# Designing a minibinder for an arylamine N-acetyltransferase

A proline in a loop just beyond a helix is the landmark of this site on arylamine N-acetyltransferase 1-like from Comatulida. Every verdict on binding here comes from a computed assessment of a modelled structure, and nothing is measured.

Target sequence: MLSYDDAKQFLEKILHIENFEKMFRENKLELLRDILRRYIHVEPFQGISSMSTKPEDRHLLTFEEIKQDMFARRGGLCYATNRFINVLLNTIGYDVYHNGCTVLNNHNSHLCNIARDLTKPGDLHLVDAGMAFPSWDPIPLDFENESPVYHVGFLYFKFVRKDNTILRLHKHDKRYDFPVNIDSKAWHQFWEMTTEPLAIESFHAMMTGIYTVPGIHKIPFLERITCVAFAEDKLIAIKDSTFLFENNDHQLEVREITTRTELVSTFLAYFPQFPLDMVEAAIDVAQSLKFDKNNFEDKTLQ

Starting binder: SDQLQRAFRIFDSLVQNTDDPDAAKLAADGYFLYLELMRDYGLADPDEIDALRAEFLARYNAKMGPYR

Here is the predicted structure of the unmutated complex.
Amino acid sequence: MLSYDDAKQFLEKILHIENFEKMFRENKLELLRDILRRYIHVEPFQGISSMSTKPEDRHLLTFEEIKQDMFARRGGLCYATNRFINVLLNTIGYDVYHNGCTVLNNHNSHLCNIARDLTKPGDLHLVDAGMAFPSWDPIPLDFENESPVYHVGFLYFKFVRKDNTILRLHKHDKRYDFPVNIDSKAWHQFWEMTTEPLAIESFHAMMTGIYTVPGIHKIPFLERITCVAFAEDKLIAIKDSTFLFENNDHQLEVREITTRTELVSTFLAYFPQFPLDMVEAAIDVAQSLKFDKNNFEDKTLQ
Amino acid sequence: SDQLQRAFRIFDSLVQNTDDPDAAKLAADGYFLYLELMRDYGLADPDEIDALRAEFLARYNAKMGPYR
Repeated sequence: MLSYDDAKQFLEKILHIENFEKMFRENKLELLRDILRRYIHVEPFQGISSMSTKPEDRHLLTFEEIKQDMFARRGGLCYATNRFINVLLNTIGYDVYHNGCTVLNNHNSHLCNIARDLTKPGDLHLVDAGMAFPSWDPIPLDFENESPVYHVGFLYFKFVRKDNTILRLHKHDKRYDFPVNIDSKAWHQFWEMTTEPLAIESFHAMMTGIYTVPGIHKIPFLERITCVAFAEDKLIAIKDSTFLFENNDHQLEVREITTRTELVSTFLAYFPQFPLDMVEAAIDVAQSLKFDKNNFEDKTLQ
Repeated sequence: SDQLQRAFRIFDSLVQNTDDPDAAKLAADGYFLYLELMRDYGLADPDEIDALRAEFLARYNAKMGPYR
């Protein structure tokens, strides 16, 4: 698993947090906020590591593999990013458990974290470093019906209680068409979570499918390139041959990349932590599958 | 290192194979950003980075005039 010395090394060398032990004693909430924000800035959401792996070698990642990826600043899918931060936070003395999320009717297809007793006994805070849209801050879960509206760059989001679950809702910014299919509603559901503790094994069946079976549950990460990070709190993303970036006015701009050389150079410029062979292998897989899709295309896969 | 040399060739080809000065500048900006991040992450020898930066800049200037 993760030793205290490994946790210290990650905090100091990768996240550049000095004196975290003093901060933990003095202000646990502010240390967690700093860890989460720095972690989001270092660790991209990406599937290209798995996509570039030969199909026969694909497997649900071990914690040791997750640890190696995070120390190399490669990030991963939600299983990797939220598992690592869960173990990291528990190693240094937080009380953090996993909870499950349903995305597009796929139960436990997103794994989250909830911190207990962060500011006072009995409180709960959501800690989500996964998917392309993390929580950014620890989110207090003490609201009666709905949370405040949070605003990070181009995105507005909030949380709404529904029976025994909590919905995460996104507001489509009128400058932001991507990736939302247009509906007249102002708010749309991104995911739905429960707050009960789940052991990591509760996710293994769903996550094994996501890591090994291309297109399972219409989840695209073994078929289409996705690599999303934040630079100075602004989104940078590569989705197949589309480059998205958030400008200084917090508007998303879209550039279509027309050559392989330009696509590879874009990866190198914004994600230099990925070995070039990994990047090129992921591009090869994505292009091979697009050829097959174009020949036998199924329009319902979106 | 091999990674830095391969990246050099990729970005240099973008500069050498275009007549569009905006495209050439974008490519050079990309390589210099790549080198800066490789230095910041400790993923390459700083002396090698400095040498490759100078060589790239010389080739860019020879084709496009002074980099700004």

The binder has 68 residues, and every residue numbered higher here belongs to the target, including that proline, Pro272. Binder helix 1 lies along target Thr261, Ser265, Leu268 and Leu276, while helix 2 covers Ala269 and Pro272. Each variant is made from, and compared with, the parent sequence, meaning the best design so far.

## A7Y, L14I and L43R

Q: In helix 1, Ala7 grazes target Leu268 and Leu14 rests on Thr261, while loop residue Leu43 brushes Gln273. How does changing all three fare?

A: The variant scores far below the parent sequence and cannot be placed reliably on the target. Tyrosine may be too bulky for alanine's space, though its effect is not isolated.

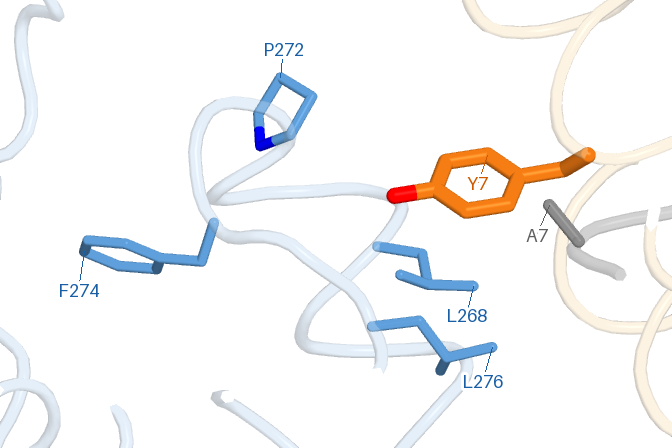
A7Y, with the old side chain gray, the new one orange, and target Leu268, Pro272, Phe274 and Leu276 blue. In every panel, a dashed line is a polar contact in that particular model; only those that persist from model to model count as bonds in the text.

## D2E, A44G and M64F

Q: Binder Asp2 (helix 1), Ala44 (a loop) and Met64 (helix 3) make no lasting target contact. What does replacing them do?

A: It is predicted to be very harmful, leaving the binding mode uncertain. The contacts do not explain why.

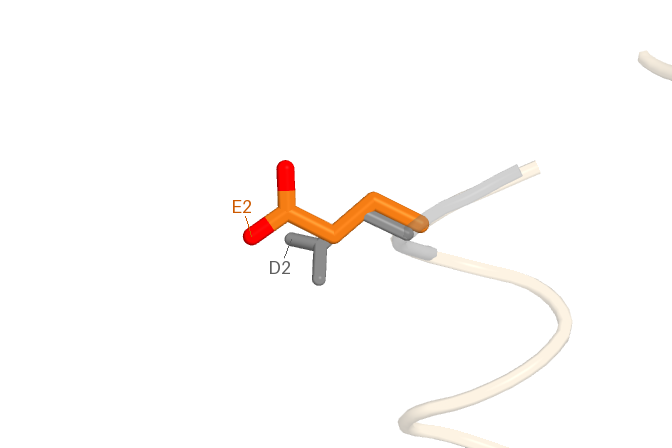
D2E, with no target residue near enough to draw.

## S13T, L14K and L33P

Q: Binder Ser13 skims target Thr261, Leu14 leans on it, and Leu33 in helix 2 meets Ala269. What follows from these changes?

A: By the score, the variant is far inferior, and no dependable complex emerges. Proline interrupts a helix's backbone hydrogen bonds, making L33P a plausible cause.

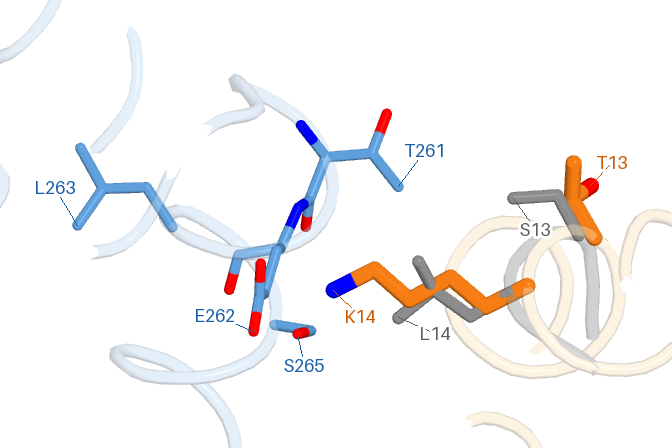
L14K and S13T overlaid on the parent's pose, near target Thr261, Glu262 and Ser265.

## I10L, F11Q and L37M

Q: Binder Ile10 touches target Ser265 and Leu276, Phe11 touches Ser265 and Leu268, and Leu37 sits against Pro272. How do their replacements compare?

A: They score far below the parent sequence, with no convincing placement. Polar glutamine may cover Leu268 poorly, although the other changes could contribute.

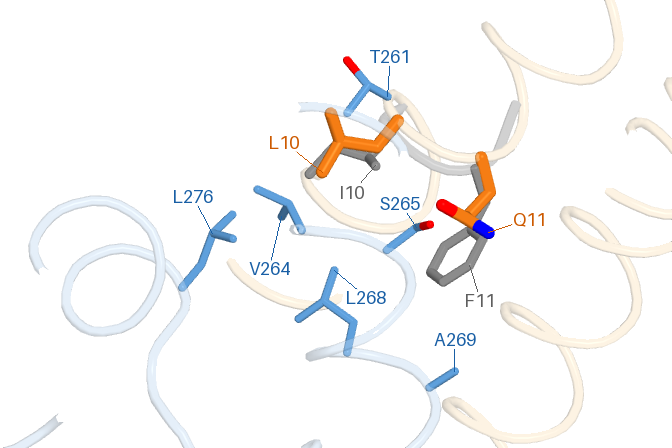
I10L and F11Q overlaid on the parent's pose, near target Ser265, Leu268 and Leu276.

## Q3E, L26F and Y41W

Q: Binder Gln3 lies against target Leu276 and hydrogen-bonds to its backbone. In helix 2, Leu26 has no regular partner and Tyr41 meets target Arg73 and Pro272. What is the outcome?

A: The changes are predicted to be helpful, and all three enter the parent sequence. Glu3 keeps glutamine's contacts, Phe26 reaches target Phe243 and Arg255, Trp41 adds Gln273, and Leu14 picks up Glu262. The larger rings may cover more surface, but the credit is shared.

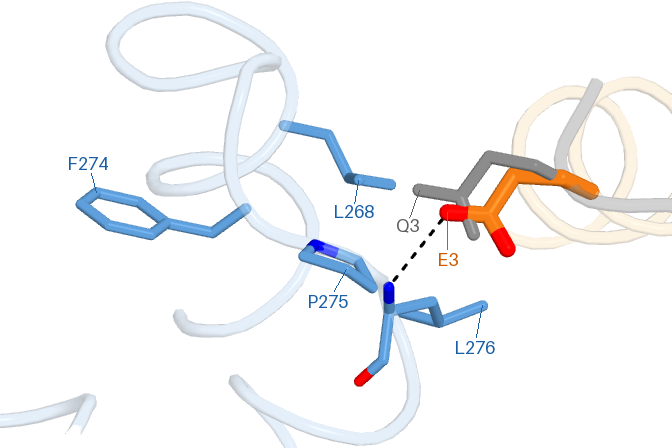
Q3E beside target Phe274, Pro275 and Leu276.

## L14S and L37V

Q: Binder Leu14 now contacts target Thr261 and Glu262, and Leu37 contacts Pro272. What happens with smaller side chains?

A: The pair is predicted to be harmless, scoring about level with the parent sequence, which is retained. Ser14 only brushes the target, and Val37 still meets Pro272, though binder Tyr34 no longer does. Neither leucine seems essential.

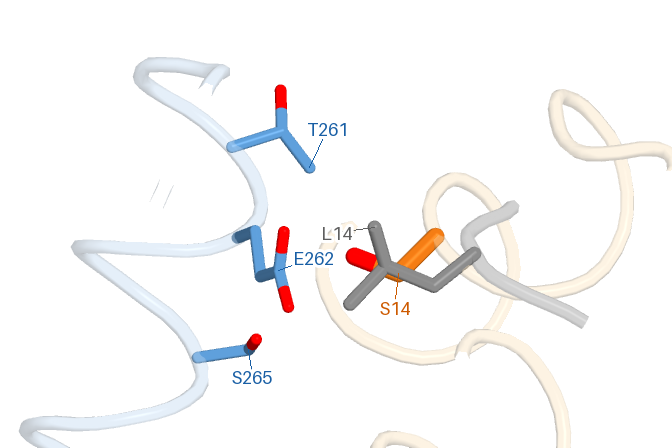
L14S beside target Thr261, Glu262 and Ser265.

## G30E, L37K and A44G

Q: In helix 2, Gly30 scarcely reaches target Ala269 and Leu37 rests on Pro272, while loop residue Ala44 has no lasting contact. How does this set fare?

A: It scores far above the parent sequence and replaces it. Glu30 forms a salt bridge with target Arg255 and lies against Ala269. Lys37 stays on Pro272, Gly44 remains unengaged, and Leu14 loses Glu262. The new charge pair is the likeliest explanation, though it is not tested alone.

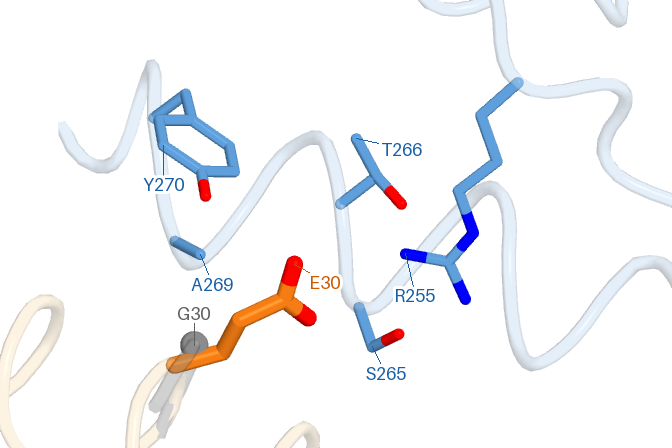
G30E beside target Arg255, Ala269 and Tyr270.

## F11H, K37L and W41Y

Q: Binder Phe11 covers target Ser265 and Leu268, Lys37 meets Pro272, and Trp41 spans Arg73, Pro272 and Gln273. What do a histidine and two reversions bring?

A: A far inferior design by the score, with no reliable docking. Histidine may be too polar for Leu268, and tyrosine offers less surface than tryptophan.

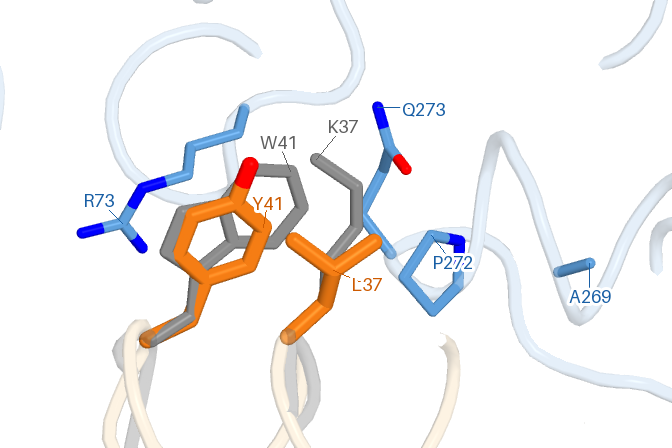
W41Y and K37L overlaid on the parent's pose, near target Arg73, Pro272 and Gln273.

## F26L and Y31F

Q: In helix 2, Phe26 now touches only target Arg255, and Tyr31 has no consistent partner. What comes of restoring leucine and removing a hydroxyl?

A: The variant is superior by the score and becomes the parent sequence. Leu26 keeps the Arg255 contact, while Glu30 gains packing and a hydrogen bond with target Tyr270. Either change might let helix 2 settle more favorably.

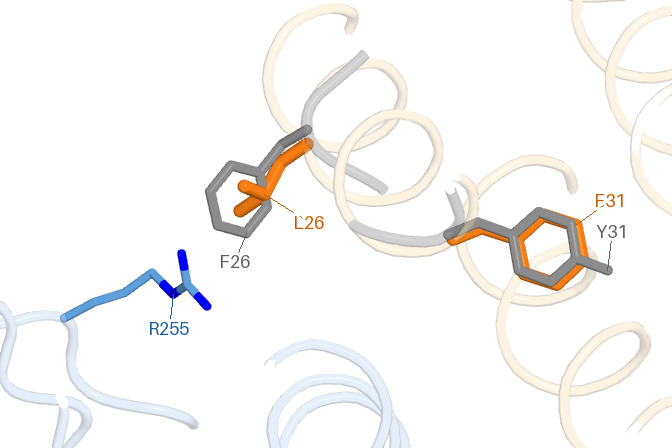
F26L and Y31F, with target Arg255.

## I10H, F11W and Y34F

Q: Binder Ile10 and Phe11 together cover target Ser265, Leu268 and Leu276, and Tyr34 in helix 2 bridges Leu268 and Pro272. How do these three rings fare?

A: The combination is predicted to be very harmful, and the binder's position becomes uncertain. Added polarity at position 10 or bulk at 11 may disrupt this largely nonpolar patch.

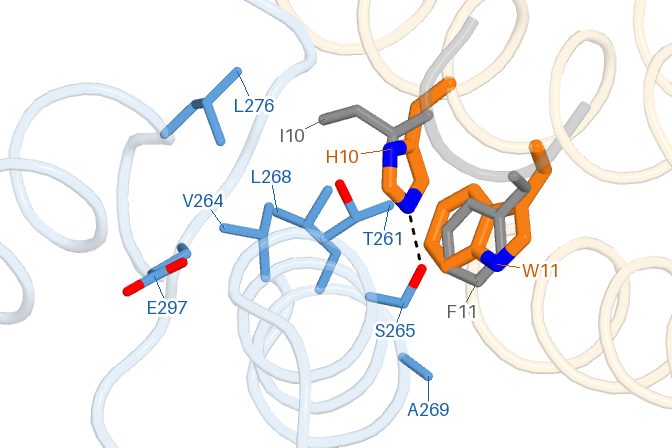
I10H and F11W beside target Ser265, Leu268 and Leu276.

## R6Y, R9L and W41I

Q: In helix 1, Arg6 lies on target Leu276 and forms a salt bridge with Asp277, while Arg9 has no lasting contact. Binder Trp41 spans Arg73, Pro272 and Gln273. Where does this variant land?

A: It scores below the parent sequence. Tyr6 keeps Leu276, touches Thr300 and hydrogen-bonds to Glu280, but the salt bridge disappears. Leu9 grazes Leu301, Ile41 loses Pro272, and Glu3 and Ile10 stop packing against Leu276. These losses apparently outweigh the gains.

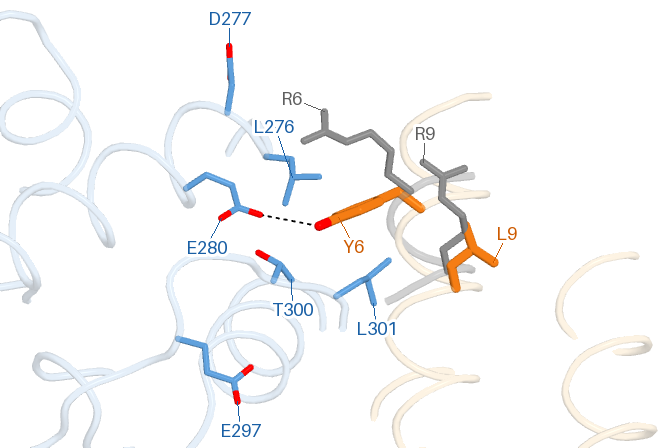
R6Y and R9L beside target Leu276, Asp277, Glu280, Thr300 and Leu301.

## E3Q, K37L and W41Y

Q: Binder Glu3 engages target Leu276, Lys37 meets Pro272, and Trp41 covers Arg73, Pro272 and Gln273. What happens when all three revert?

A: The variant is far inferior by the score and lacks a trustworthy pose. All three restored residues contact the target in the starting design, so their effect may depend on the surrounding sequence.

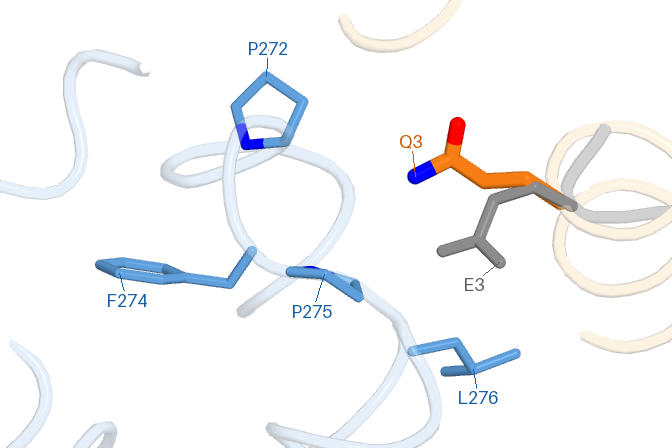
E3Q overlaid on the parent's pose, near target Phe274, Pro275 and Leu276.

## R9E, F11L and K37Q

Q: Binder Arg9 has no regular partner, Phe11 rests on target Ser265 and Leu268, and Lys37 on Pro272. What is the effect of these changes?

A: They are predicted to be very harmful, giving no well-defined complex. Leucine may not fill the ring's space, and the loss of positive charge could also matter.

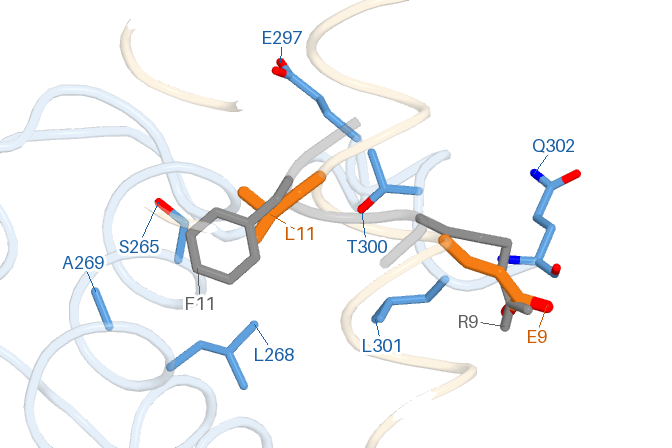
F11L and R9E beside target Ser265, Leu268, Glu297 and Leu301.

## I10F and F11I

Q: Binder Ile10 and Phe11 share target Ser265 and touch Leu276 and Leu268, respectively. What if they trade places?

A: The swap scores far below the parent sequence. Ile11 keeps both partners, but Phe10 leaves Leu276 for Thr261 and Val264. Despite new contacts elsewhere, Glu3 and Arg6 lose their packing against Leu276, and Leu26 loses Arg255. Composition is unchanged, which suggests that shape matters at each position.

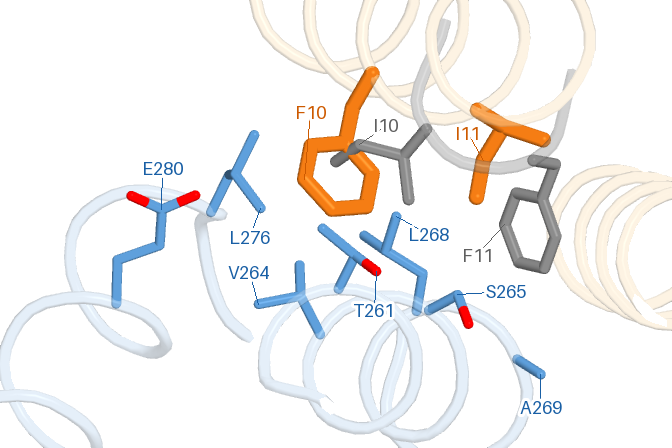
I10F and F11I beside target Thr261, Val264, Ser265, Leu268 and Leu276.

## The resulting design

The best design is the parent sequence established by F26L and Y31F. It carries Q3E, G30E, Y31F, L37K, Y41W and A44G, scores far above the start, and has a confidently predicted interface.

Final binder: SDELQRAFRIFDSLVQNTDDPDAAKLAADEFFLYLEKMRDWGLGDPDEIDALRAEFLARYNAKMGPYR

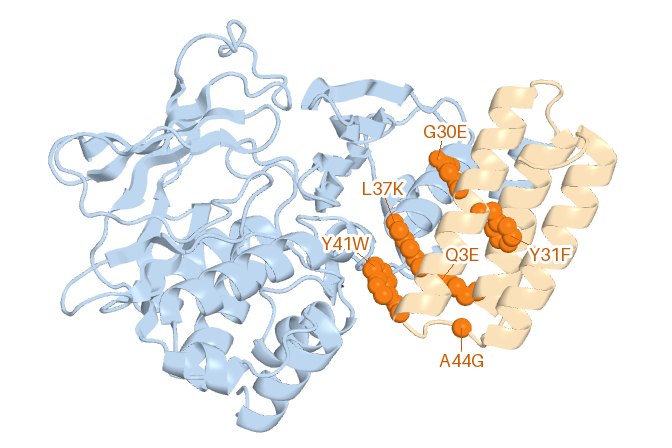
The final complex, with the target pale blue, the binder pale orange, and side chains that differ from the start as orange spheres.

## What this target wants from a binder

On binder helix 1, the predictions favor branched Ile10 and aromatic Phe11 over target Ser265, Leu268 and Leu276. Beside them, Glu3 hydrogen-bonds to the backbone of Leu276 and positively charged Arg6 pairs with Asp277. Position 14 can tolerate a small serine.

On helix 2, they favor an acidic side chain at position 30, facing target Arg255 and Tyr270 and flanked by nonpolar Leu26 and Leu33. Around target Pro272, they favor the rings of Tyr34 and Trp41 and the long side chain of Lys37.

The predictions argue against replacing Phe11, Lys37 or Trp41, removing Arg6's charge, crowding position 7 or putting proline in helix 2. Every variant combines changes, so each of these preferences remains an inference.